Designing a minibinder for dihydroneopterin aldolase

How can a small helical protein grip a surface that mixes exposed hydrophobic side chains, charges and bare backbone? It must cover the greasy parts while giving any polar group it buries a partner. That is the problem posed by this site on 7,8-dihydroneopterin aldolase from Thermoclostridium stercorarium.

Target sequence: MLKIKLNNMQFYGYHGVLPEEKKLGQIFQVDVVVYISEECIKNDNLENTVNYVEIYNIVKNEIENQRYNLIEFLAERIAEKIHSFYSKPITRIIVRIRKPSAPINGILDYAEVEVDKNYG

Starting binder, 71 residues: QKFSPAERRFARKYLRNAAAGYLLHRKRNGKEDSLEEVLAEFDDRIEDSGSPYAEEFKELISKILRELFSQ

The two are predicted to dock like this:
Amino acid sequence: MLKIKLNNMQFYGYHGVLPEEKKLGQIFQVDVVVYISEECIKNDNLENTVNYVEIYNIVKNEIENQRYNLIEFLAERIAEKIHSFYSKPITRIIVRIRKPSAPINGILDYAEVEVDKNYG
Amino acid sequence: QKFSPAERRFARKYLRNAAAGYLLHRKRNGKEDSLEEVLAEFDDRIEDSGSPYAEEFKELISKILRELFSQ
């Protein structure tokens, strides 16, 4: 089982339920892990594997150009878009989204959601 | 409407992170740093949010942005 990881991608977006979040925005931090069938790595051929630049651009587009209330829904949409683009080689996708500026009255570094989608 | 001391502390943290993130976002999209332009953008967004704390948000973001641009 091959893994491709894109760690701590950072984009400015307007997701959230609070008016300040929707209007002022914030940085979101995203991890993506894709699991690829080893069958897809038998040839040195881009058609049979995953280009991580395409994954990066899918994530960028969903964070910057969409507006959702719940970051767990955003994570689900990202996983869906990646899988729709690479349906055959990808068997599992993990998406983590962090809000380092979460407006929580307490002491913590960030709030994070993780979705784990199994396709195979 | 004014924040309590605790509310001000959280608002300042939020706004500093948002301001720094927005400046990075602007740079990534080929925009030059402009204090006046960024101030106007945040002022407009704060007004549009309908926040009862709009005036204090504007004061905080102004101080934060001036500090960031002076570094």

Nothing here is measured in a lab: structures and outcomes alike are computed. Each design mutates the best binder so far, called the baseline, and is compared with it. Residues belong to the binder unless marked as the target's.

Problem: Is the F10Y/S49T design predicted to bind less well than the starting baseline?

Solution: No, it is predicted to bind better. In helix 1, F10 lies against target N105, whereas Y10 rests on target P103. In helix 2, T49 keeps serine's contact with target K23 and adds target P19, perhaps through its extra methyl group. F57 loses touch with target E20. Either mutation could explain the gain, and both enter the baseline.

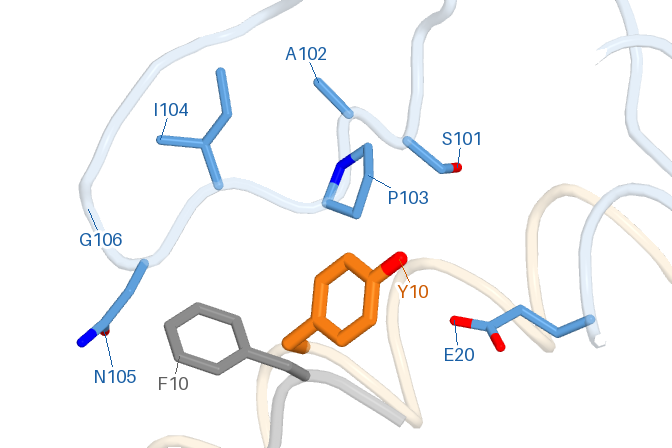
F10Y near target P103 and N105, with the old side chain gray, the new one orange and target residues blue. These views use one predicted model apiece and draw its polar contacts as dashes; a bond that most other predictions lack is treated as absent in the text.

Problem: In predicted binding, is N17F/R45E an improvement or a regression?

Solution: A large predicted regression, with no reliable placement on the target. In the baseline, N17 hydrogen-bonds to target S101, while R45 hydrogen-bonds to target Y14 and lies along target K23. Phenylalanine cannot replace the first bond, and glutamate has less reach than arginine.

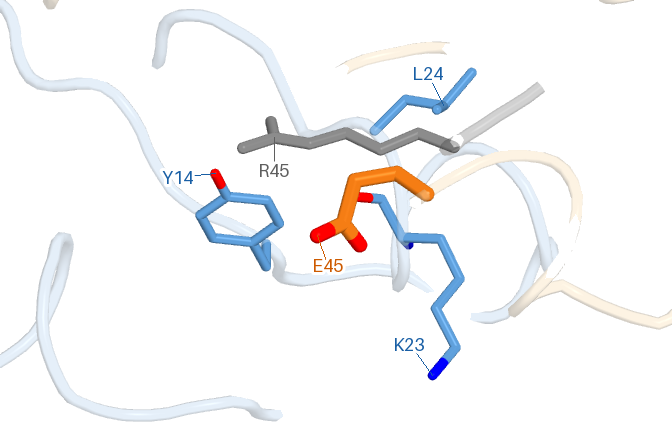
R45E with target Y14, K23 and L24.

Problem: Classify A18F/I46V as likely affinity-enhancing, affinity-reducing or neutral.

Solution: Strongly affinity-reducing in the prediction, which finds no convincing complex. A18 only grazes target Y12 and G25, possibly in a gap too narrow for a ring. Valine also trims the side chain with which I46 covers target L24.

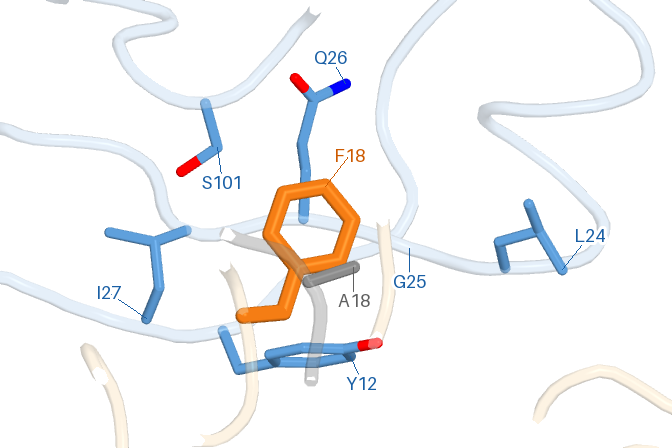
A18F with target Y12, G25 and Q26.

Problem: Is Y14S/T49W expected to gain affinity?

Solution: No, predicted affinity falls sharply, and the binder's position becomes uncertain. Y14 hydrogen-bonds to the backbone of target E20 and G25 and nestles among target E20, L24, Q26 and S101. Serine probably cannot span that space, while tryptophan may crowd target P19 and K23.

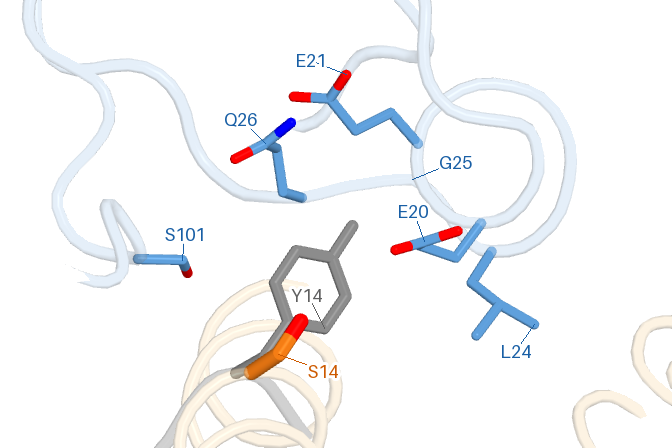
Y14S with target E20, L24, G25, Q26 and S101.

Problem: Should D48E/F57W be considered a predicted gain-of-binding design?

Solution: Yes, the predicted gain is large. In helix 3, F57 has no stable target contact, but W57 reaches target E20 and L24. Y10 now also touches and hydrogen-bonds to target E20. E48 stays against target K23, although the salt bridge made by D48 disappears. Broader coverage of the target helix plausibly helps, but neither mutation is tested alone. Both join the baseline.

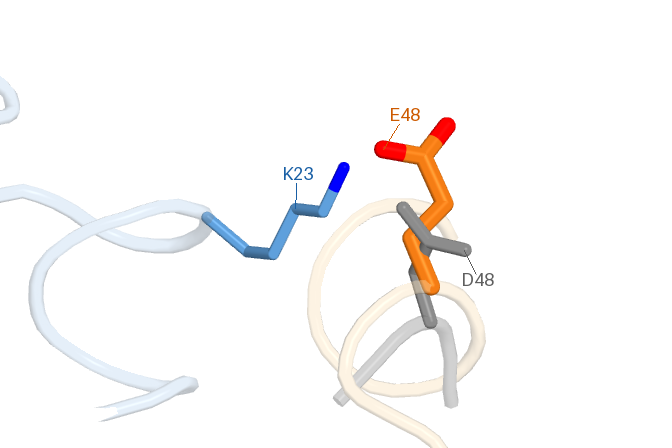
D48E beside target K23.

Problem: L24M/H25K would impair modelled recognition of the target. True?

Solution: True, modelled recognition suffers badly. Binder position 24 makes no lasting contact with either side chain. H25 rests on target Y12, a contact K25 lacks, and the binder sits differently. The flat histidine ring may suit that tyrosine better than a flexible lysine does.

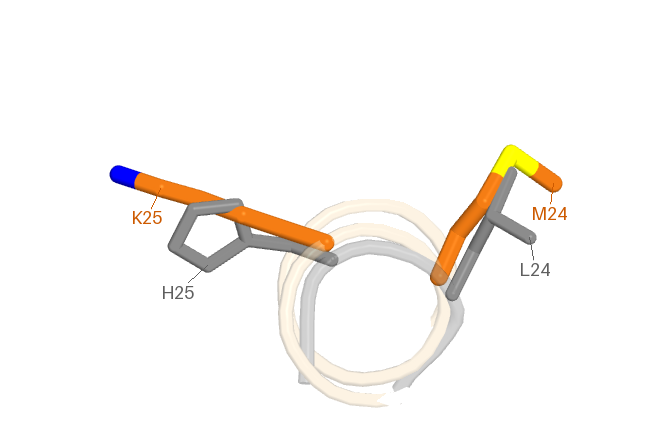
H25K and L24M, with the old binder overlaid on the new pose and no target residue near enough to draw.

Problem: Would Y10T/Y14M be expected to bind less well than the baseline?

Solution: Yes, far less well by prediction. T10 loses the bond to target E20 and only brushes target P103. M14 has no hydroxyl for the backbone bonds and merely skims the surface. N17 gains packing against target S101, but I46 leaves target L24.

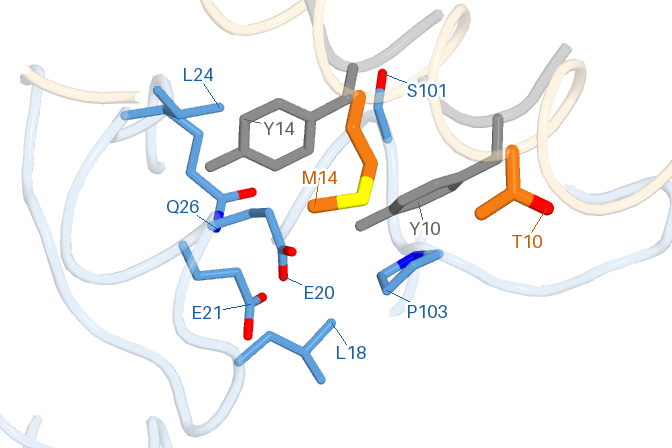
Y14M and Y10T with target E20, E21, L24 and P103.

Problem: Does A6L/H25K improve or worsen computed binding?

Solution: Computed binding worsens. L6, in helix 1, reaches target N105 where alanine has no steady partner, and this time K25 keeps the contact with target Y12. The contacts do not explain the loss.

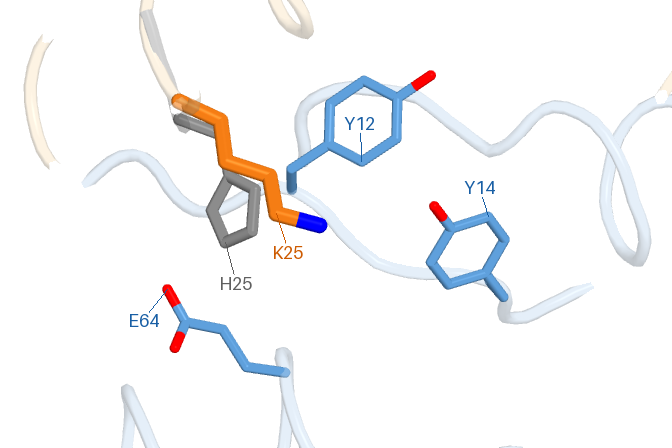
H25K with target Y12, Y14 and E64.

Problem: Is the expected effect of Y14M/F42P on affinity enhancing, reducing or neutral?

Solution: Affinity is expected to drop steeply, and no trustworthy arrangement emerges. Besides removing the Y14 hydroxyl, this design takes the F42 ring off target L24. Proline, lacking a backbone NH, may also distort helix 2.

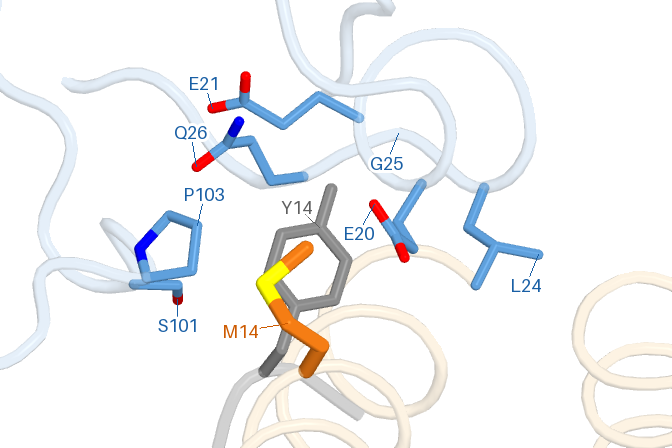
Y14M with target E20, L24, G25 and Q26.

Problem: Is Y14M/R28E a predicted gain-of-affinity pair?

Solution: No, it reduces predicted affinity. M14 touches target E21, Q26 and S101 but makes neither backbone bond. R28 hydrogen-bonds to the backbone of target Q10, whereas E28 brings a negative charge near target E64, probably causing repulsion. Y10 and I46 lose target E20 and L24 respectively, while new contacts form with target Q26, S101 and A102.

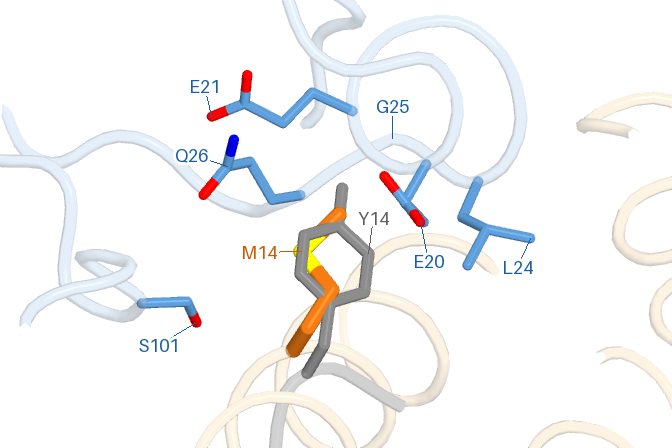
Y14M with target E21, Q26 and S101.

Problem: Should Y14M/R66K count as gaining binding in the model?

Solution: No, it loses much of its modelled binding. Position 66, in helix 3, has no steady contact before or after, so suspicion falls on M14, again without backbone bonds. Y10 loses its bond to target E20, and I46 slips off target L24. New contacts from Y10 to target L18 and A102, and from K13 to the backbone of target D109, apparently do not compensate.

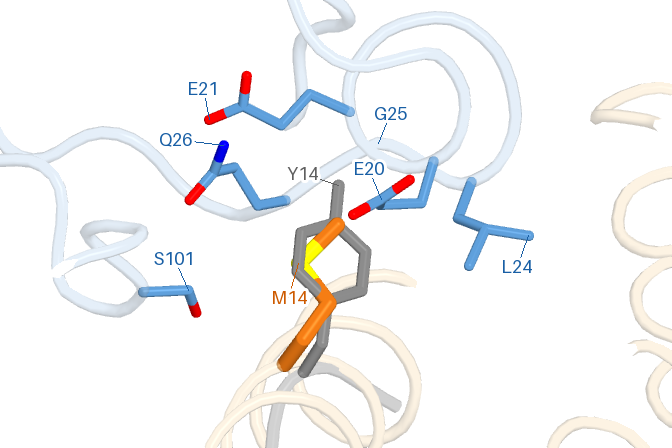
Y14M with target E20, E21 and S101.

Problem: Y10W/H25R would impair predicted recognition. True?

Solution: True, predicted recognition declines. W10 spreads over target E20, E21, L24 and P103 but lacks tyrosine's hydrogen bond. R25 loses target Y12, and the binder shifts. More contact at one position need not mean a better overall fit.

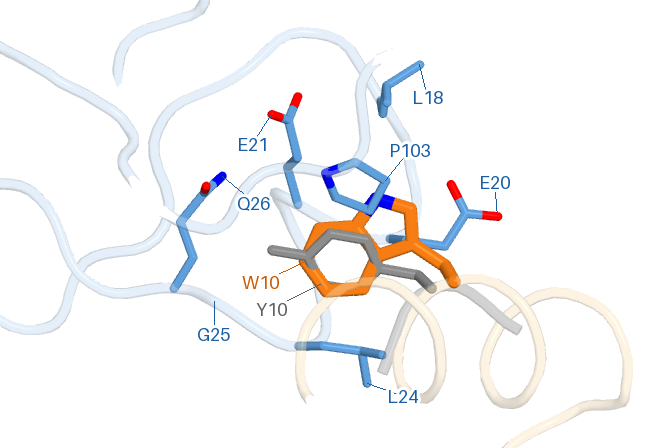
Y10W with target E20, E21, L24 and P103, the old binder overlaid on the new pose.

Problem: Is K13L/R45F modelled to bind less well than the baseline?

Solution: Yes, modelled binding is much weaker, with no dependable docking. K13 only skirts target P100 and S101. R45 offers a polar tip to target Y14 and a carbon chain to target K23, and phenylalanine could imitate only the latter.

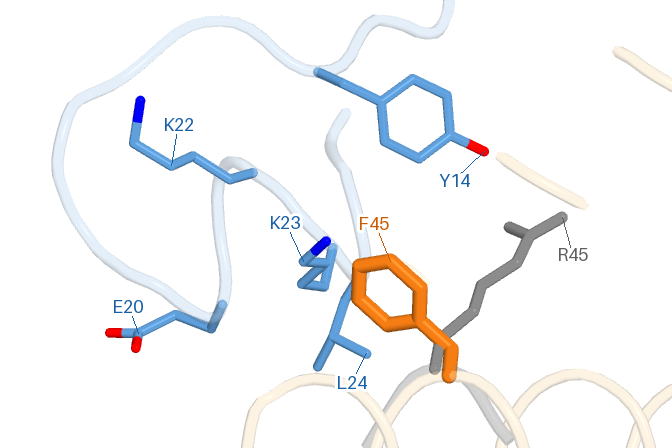
R45F with target Y14, K23 and L24, the variant overlaid on the earlier design's pose.

Problem: For expected binding, is N17T/I46S an improvement or a regression?

Solution: A severe predicted regression, leaving the pose unresolved. Threonine may be too short to keep the N17 bond to target S101, and small, polar serine is probably poor cover for target L24.

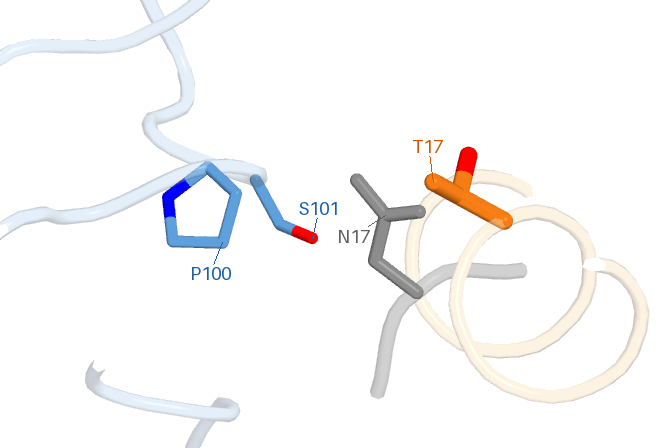
N17T with target P100 and S101.

Problem: Classify R45W/I46W by its computed effect: affinity-enhancing, affinity-reducing or neutral.

Solution: Strongly affinity-reducing, as computed, with no credible bound position. Adjacent tryptophans may overfill the space by target K23 and L24, and the arginine that bonds to target Y14 is gone.

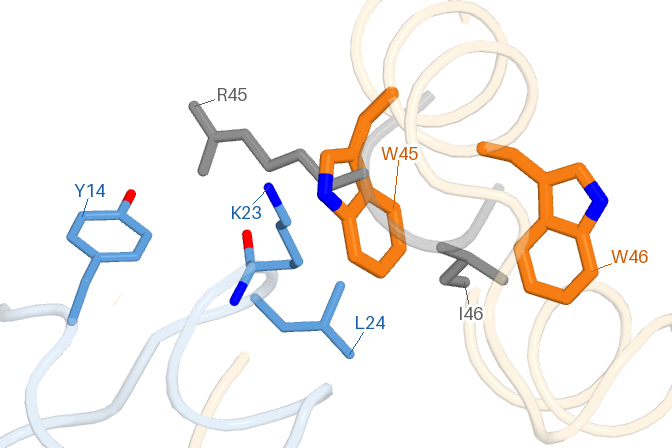
R45W and I46W with target Y14, K23 and L24, the variant overlaid on the earlier design's pose.

Problem: Does Y22R/I46M gain predicted affinity?

Solution: No, predicted affinity is greatly reduced. Yet R22, in helix 1, keeps tyrosine's contact with target Y12 and adds a hydrogen bond to target Y14, while M46 still meets target L24. The contacts give no explanation, though both replacements are more flexible and may cost more to hold still.

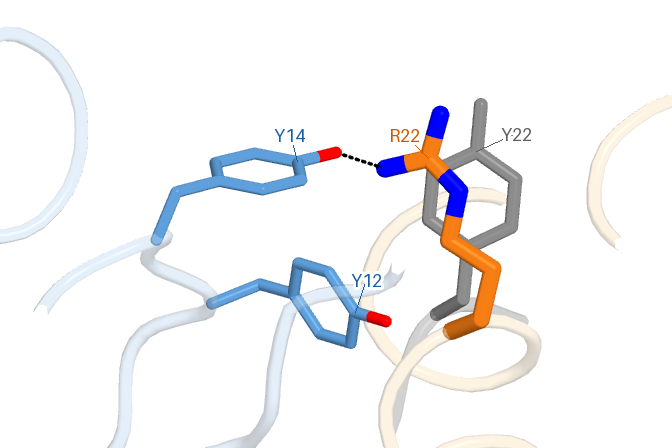
Y22R with target Y12 and Y14.

Problem: Should Y10S/F42W be considered a computed gain in binding?

Solution: No, it loses computed binding. S10 gives up target E20 and hardly reaches target P103, while W42 preserves the contact with target L24. R45 gains packing on target Y14, but binder Y14 loses target E21, and R28 loses its bond to target Q10. Serine's short reach is a plausible cause.

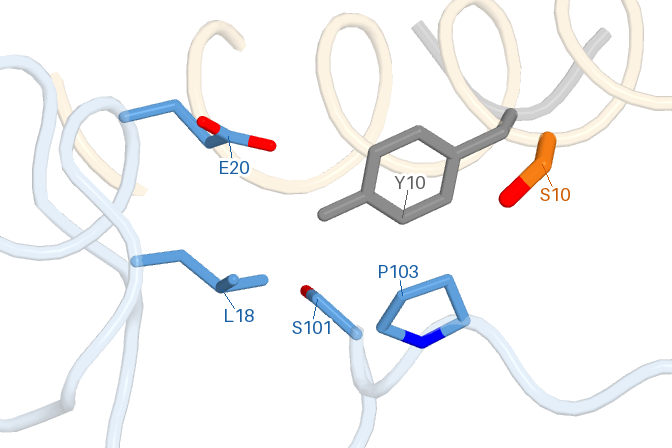
Y10S with target E20 and P103.

The best design carries F10Y, D48E, S49T and F57W. Its modelled interface is confident, and it is predicted to bind far better than the start.

Final sequence: QKFSPAERRYARKYLRNAAAGYLLHRKRNGKEDSLEEVLAEFDDRIEETGSPYAEEWKELISKILRELFSQ

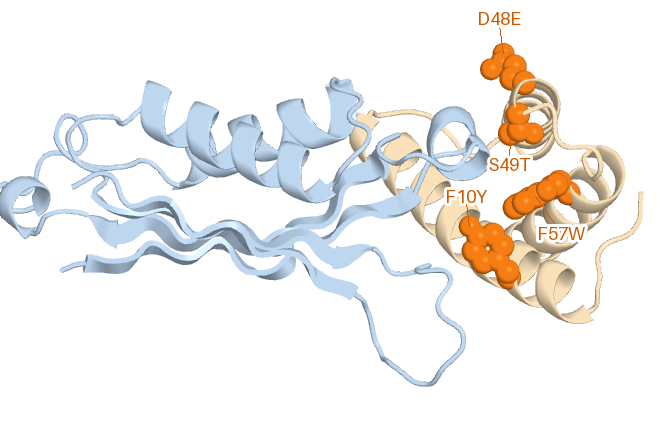
The final complex, with the target pale blue, the binder pale orange and the mutated side chains as orange spheres.

What does this target want? Since mutations come in pairs, preferences at single positions are inferences. The predictions favor tyrosine at binder position 14, its ring filling the site and its hydroxyl reaching the backbone of target E20 and G25, and tyrosine at 10, spanning target E20 and P103. They favor hydrophobic cover for target L24 from F42, I46 and W57, with E48 and T49 against target K23. Y22 and H25 supply rings for target Y12, while N17, R28 and R45 supply hydrogen bonds to target S101, Q10 and Y14.

The predictions argue against small or non-aromatic residues at 10 and 14, long basic side chains at 22 and 25, an acid at 28, proline at 42, bulk at 18, and replacing R45 or I46. They favor extending coverage of the target helix while keeping these hydrogen bonds intact.